Student: The target is a bacterial VapC family toxin from a type II toxin-antitoxin system.

Target sequence: MIVADTHLIAYLAMPSPYTEEAERLLVRDPEWVAPVLWRSEFRNALALYLRKGLIRFEQALDIQAEMESLFQGKEYEVASLDVLSLIN

Starting nanobody: QVKLQESGGGLVQPGESLTLSCAVSVRSFSDYALGWYRQAPGKQREMVASILGNGSTNYLDSVKGRFTVSRDNTKNTVKLQMNSLKPEDTAIYYCNALRLVPGGYEDYWGQGTQVTVSS

Predicted structure:
Amino acid sequence: MIVADTHLIAYLAMPSPYTEEAERLLVRDPEWVAPVLWRSEFRNALALYLRKGLIRFEQALDIQAEMESLFQGKEYEVASLDVLSLIN
Amino acid sequence: QVKLQESGGGLVQPGESLTLSCAVSVRSFSDYALGWYRQAPGKQREMVASILGNGSTNYLDSVKGRFTVSRDNTKNTVKLQMNSLKPEDTAIYYCNALRLVPGGYEDYWGQGTQVTVSS
């Protein structure tokens, strides 16, 4: 299980020299998880790239759809994960 | 101490060509999305051409087919080949480097180089 941070998610989603490596990690270990907040940080990165003209609007829609699909059912909330485990 | 230094601007006649170059003093150049922006007097700065770390490019519609952006990750340079220049291309051209970092982003600008296309 890989816990993805915002940088790994950005490299996976945005065209970068590391995109293929991140995709290979996903195939090798398909149990990636991400904190629920990844959506807001990811959306901020998309908006920045659009404002600067680094991607077109249709690219941004495709990237968003791919990332929503990749993390469907693979998100966690910190409170639900830790508090109940420690009480036992 | 990140520095972006543009060069190659000047005065040219319509139909001529110029090559702009930007040297970017960073350690992980391939992490950066790079762009050329321009600002004419009394106008807002606009993106002209961009090139991402994987080589993907985008262009302002009015320059497509005339301008070509490229990067050399071994020399830490980004270039803008400008062909068939027109008076409306007259502006200060700025180099930009952007990358995402934990909690935000880095966004660096050069000082600009003047391109003047006279009639």

Tutor: The structures and binding effects here are computed, so experiments might show otherwise.

Student: Numbering each chain sequentially, take G53R+V101T. The binder's G53, in CDR2, grazes target P15, while V101, in CDR3, has no consistent contact.

Tutor: This variant is predicted to bind worse, and its placement is uncertain. Arginine may crowd a spot that suits glycine, but either substitution could be responsible.

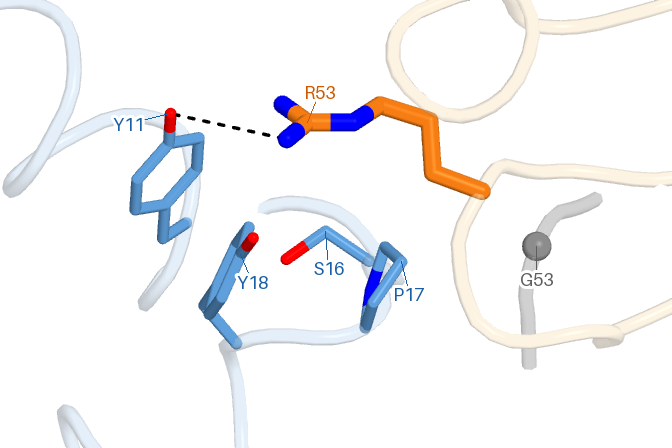
G53R near target Y11, S16, P17 and Y18, with the old side chain gray, the new one orange and target residues blue. Only one of the repeated predictions is pictured each time, with dashes for its possible hydrogen bonds; the discussion ignores those that don't recur across predictions.

Student: What about N58Y+L98W? N58, in CDR2, hydrogen-bonds to target R56 and the L54 backbone; L98, in CDR3, lies against target L48, Y49 and K52.

Tutor: It comes out ahead in the prediction and becomes the incumbent. The pose shifts: Y58 trades those hydrogen bonds for packing against L54, and W98 keeps leucine's partners while also reaching L54. Binder A33, S50 and L52 lose their packing there, while Y105 gains a hydrogen bond to target R51. The larger rings plausibly cover this hydrophobic patch better, though their contributions aren't separated.

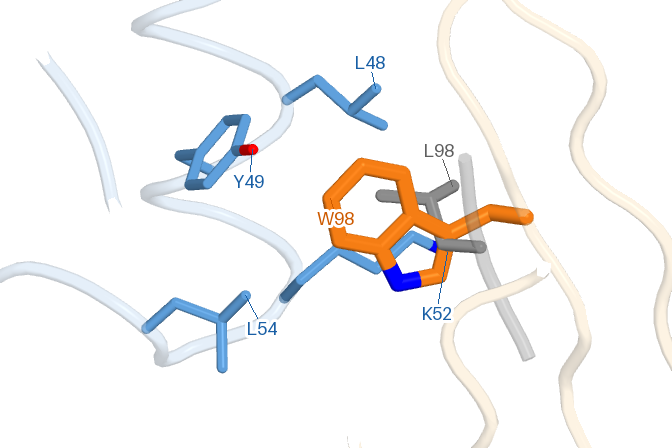
L98W with target L48, Y49, K52 and L54.

Student: And Y105G? That CDR3 tyrosine rests on target L48 and hydrogen-bonds to R51.

Tutor: It is predicted to bind far worse. Glycine keeps neither contact, so it probably uncovers L48 and may loosen the loop.

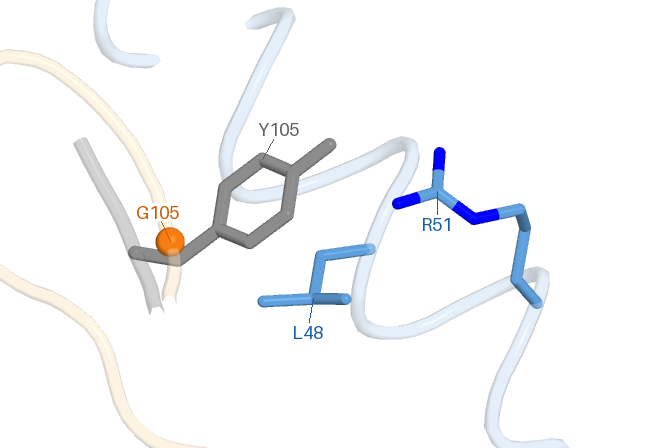
Y105G with target L48 and R51.

Student: How does G53R+V101T fare on the incumbent? Binder G53 now brushes target P17, and V101 makes a backbone hydrogen bond to target H7.

Tutor: It falls far behind in the prediction, with no reliable pose. Threonine could make the same backbone bond, so I suspect arginine's bulk, without proof.

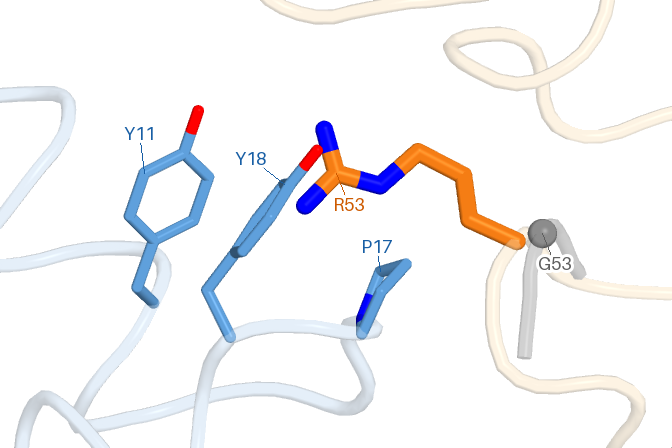
G53R overlaid on the earlier pose, with target Y11, P17 and Y18.

Student: D107F replaces the CDR3 aspartate that forms a salt bridge with target K52.

Tutor: Predicted binding is much worse, and the binder can't be placed with confidence. Phenylalanine cannot balance the lysine's charge, which likely explains the loss.

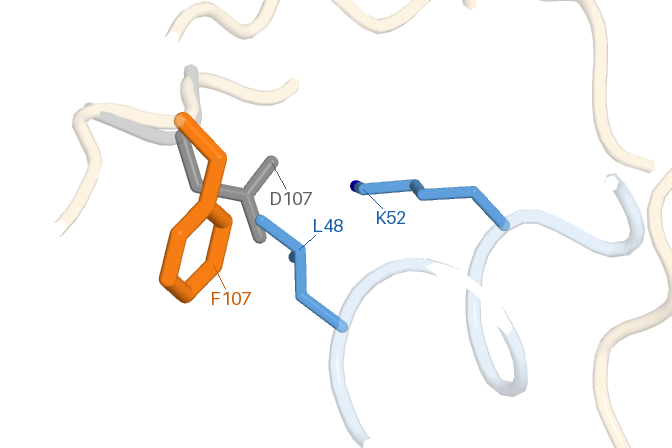
D107F overlaid on the earlier pose, with target L48 and K52.

Student: What of S50T+L52N in CDR2? S50 lightly touches target K52 and L54, and binder L52 sits against target P15.

Tutor: That variant is predicted to bind far worse, without a dependable pose. Polar asparagine may suit the proline ring poorly, or threonine's extra methyl may not fit.

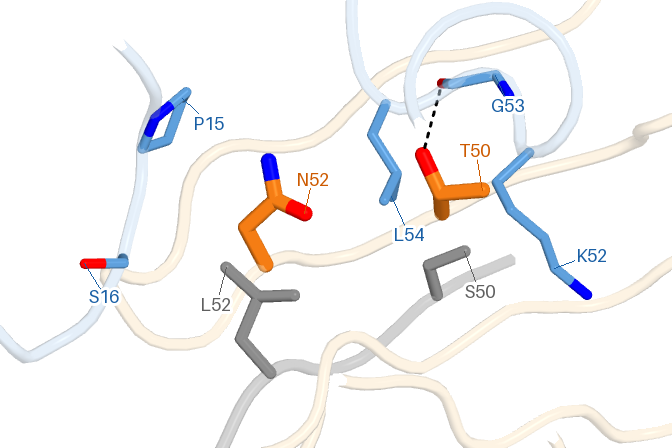
S50T+L52N with target P15, S16, K52, G53 and L54.

Student: Then L52I+V101I, changing that leucine against target P15 and the valine whose backbone bonds to H7?

Tutor: The pair is predicted to bind better and is carried forward. I52 contacts target P15 and S16, and binder L100 settles against target Y49. I101 only skims H7, and Y105 loses its bond to R51. Isoleucine's branching may fit the proline-bearing loop more closely, though both substitutions could contribute.

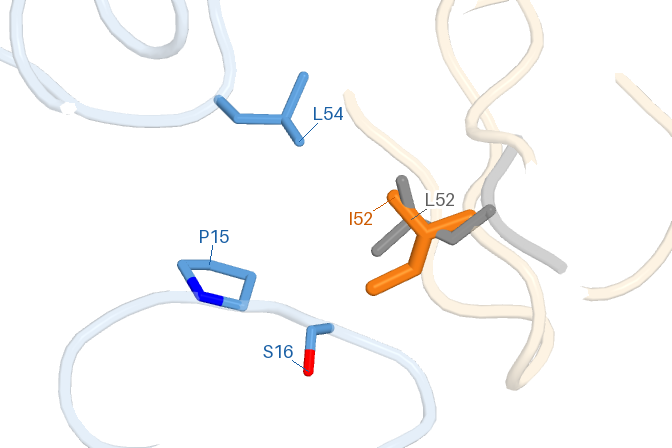
L52I with target P15, S16 and L54.

Student: Consider S50D+D107R. S50 grazes target K52 and L54, while D107 pairs with K52.

Tutor: In the prediction it lands far behind, with no trustworthy placement. Arginine would put positive charge beside the lysine, and aspartate might be buried near L54; either could hurt.

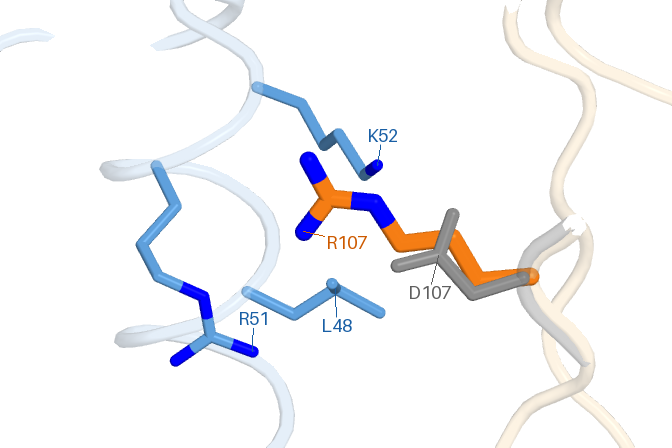
D107R overlaid on the earlier pose, with target L48, R51 and K52.

Student: I52L+W98L restores two starting residues. I52 touches target P15 and S16; W98 spans L48, Y49, K52 and L54.

Tutor: It is predicted to bind much worse, and its pose is unresolved. Leucine at 52 worked alongside W98 earlier, which points toward losing the tryptophan's broad surface as the likelier cause.

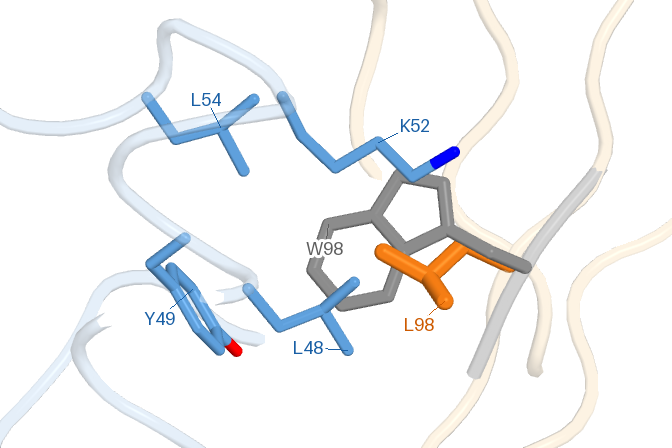
W98L overlaid on the earlier pose, with target L48, Y49, K52 and L54.

Student: How about G53V+Y58F? Binder G53 brushes target P17, and Y58 leans on target P15 and L54.

Tutor: This comes out far behind in the prediction, lacking a credible pose. Phenylalanine retains the ring, so valine may be straining or crowding CDR2, though the missing hydroxyl could matter too.

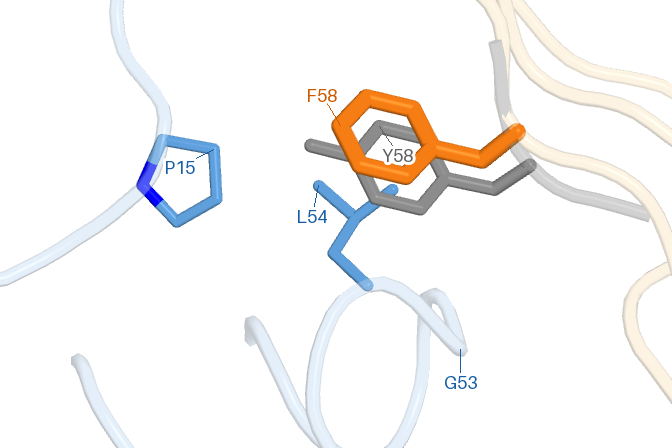
Y58F with target P15, G53 and L54.

Student: And I101V+Y105E? I101 skims target H7, and Y105 covers target L48.

Tutor: Predicted binding is about the same, so the incumbent stays. V101 still skims H7, and E105 still lies against L48. Given the glycine result, position 105 seems to need a side chain that reaches L48, but not necessarily a ring.

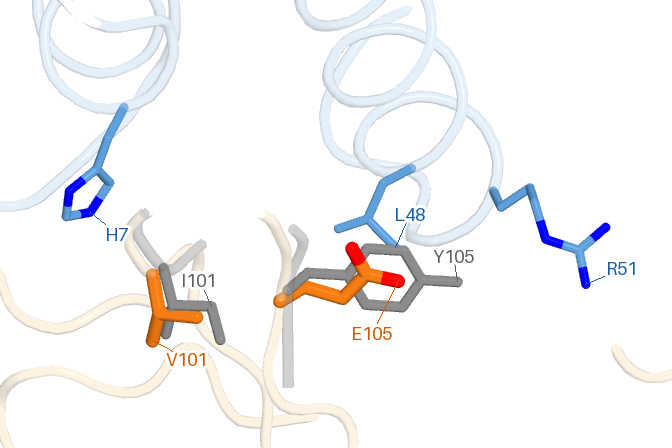
I101V+Y105E with target H7, L48 and R51.

Student: S50A removes the hydroxyl from the serine at the edge of target K52 and L54.

Tutor: The prediction puts it roughly level, and it isn't kept. Alanine still grazes L54, suggesting that the hydroxyl adds little in this pose.

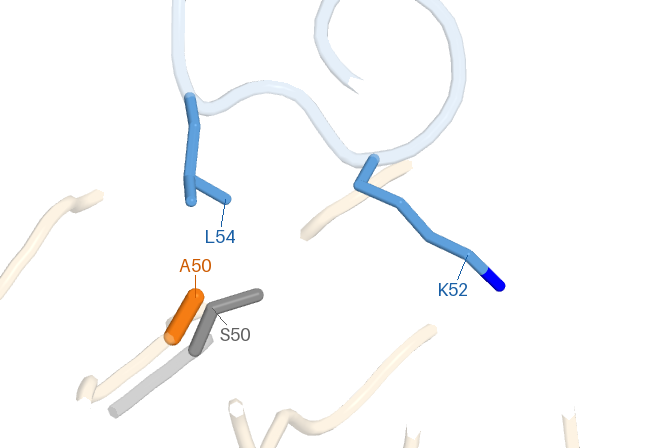
S50A with target K52 and L54.

Student: What happens with G53Y+N96W? Binder G53 is beside target P17, and N96, in CDR3, hydrogen-bonds to target K52.

Tutor: It is predicted to bind far worse, with no convincing placement. Both substitutions add considerable bulk, and tryptophan removes the side-chain oxygen available to the lysine, so the cause is ambiguous.

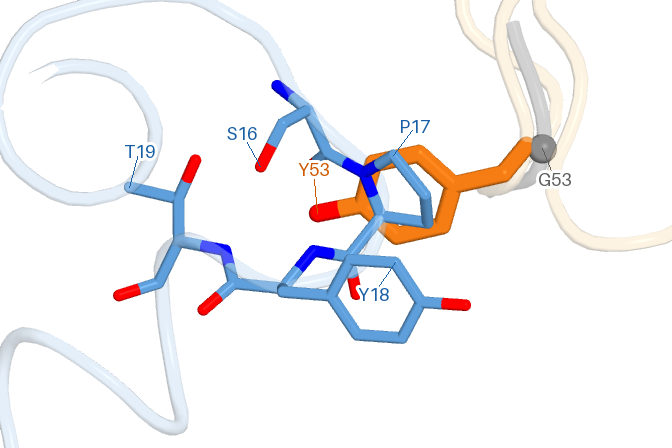
G53Y overlaid on the earlier pose, with target S16, P17, Y18 and T19.

Student: Take I52V+Y58M. Both residues touch target P15, with I52 also meeting S16 and Y58 meeting L54.

Tutor: The variant trails far behind in the prediction, and its pose is uncertain. Valine is shorter and methionine lacks a flat ring, so greasiness alone may not suffice around P15.

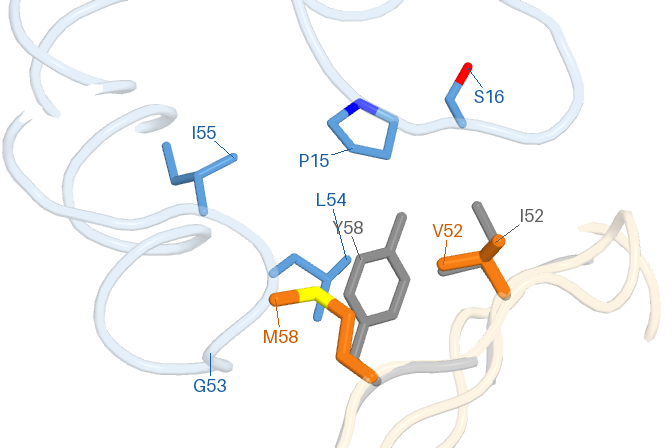
I52V+Y58M overlaid on the earlier pose, with target P15, S16, G53, L54 and I55.

Student: What about A33I? This CDR1 alanine has no lasting contact with the target in the incumbent.

Tutor: It is predicted to bind better and takes over as incumbent. I33 reaches target Y49 and L54, and I52 gains P17, although Y58 leaves L54. The larger hydrophobic side chain probably fills space that alanine left empty.

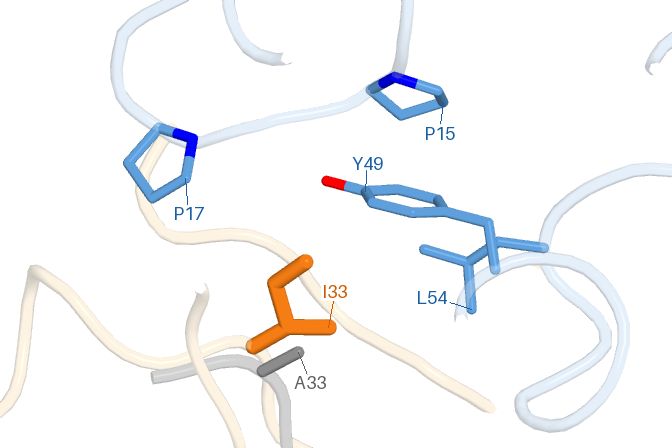
A33I with target P15, P17, Y49 and L54.

Student: And N54G+W98L? Binder N54, in CDR2, grazes target S16, while W98 lies across L48, Y49, K52 and L54.

Tutor: It comes out far behind in the prediction. G54 has no consistent contact, and L98 keeps L48 and K52 but loses Y49 and L54, though L100 gains a backbone bond to target Y11. The lost packing again suggests tryptophan matters, but the glycine may share the blame.

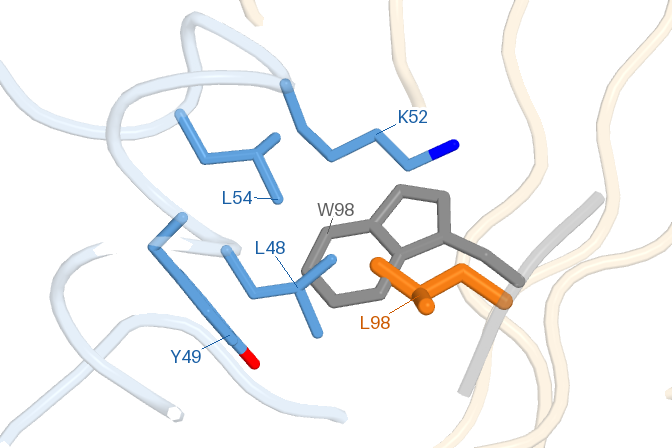
W98L with target L48, Y49, K52 and L54.

Student: N96R+D107Q changes the hydrogen bond and salt bridge partners of target K52.

Tutor: Far worse binding is predicted, with no reliable pose. Removing a negative charge and adding a positive one probably makes the site inhospitable to lysine.

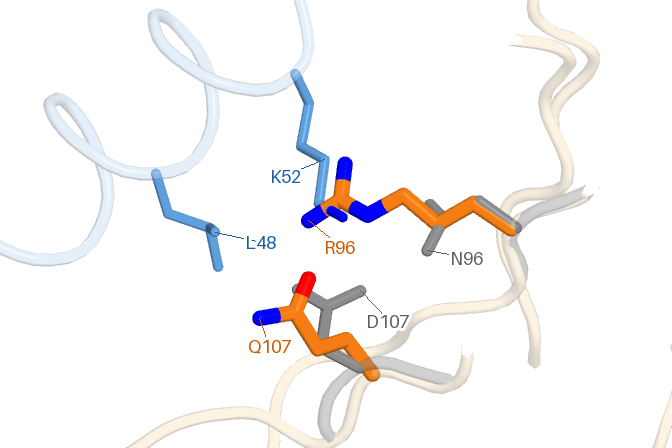
N96R+D107Q overlaid on the earlier pose, with target L48 and K52.

Student: Which design is best overall?

Tutor: The incumbent, carrying A33I+L52I+N58Y+L98W+V101I. It is predicted to bind far better than the start, with moderate confidence in the interface.

Its sequence: QVKLQESGGGLVQPGESLTLSCAVSVRSFSDYILGWYRQAPGKQREMVASIIGNGSTYYLDSVKGRFTVSRDNTKNTVKLQMNSLKPEDTAIYYCNAWRLIPGGYEDYWGQGTQVTVSS

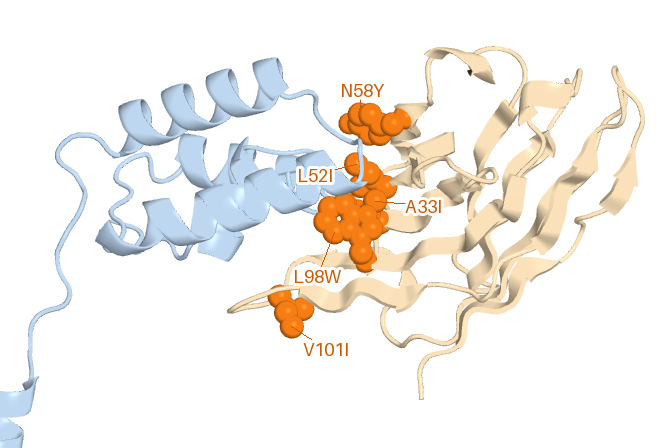
The final complex, with the target pale blue, the binder pale orange and side chains that differ from the start as orange spheres.

Student: What does this target want from a binder?

Tutor: The predictions favor polar partners for target K52, surrounded by hydrophobic packing. Binder D107 supplies the negative charge, N96 a hydrogen bond, and framework Y37 a bond to the lysine's backbone. The target's L48, Y49 and L54 patch favors a broad aromatic at binder 98, isoleucine at 33, and a side chain long enough to reach L48 at 105. The loop from P15 to P17 suits isoleucine at binder 52, with tyrosine at 58 against P15.

Position 101 appears tolerant of valine or isoleucine, and 50 of serine or alanine. The predictions argue against removing the charge at 107 or stripping 105 to glycine. Shrinking 98, enlarging binder G53 and putting bulk at 96 also look unfavorable, though those appear only in combined substitutions.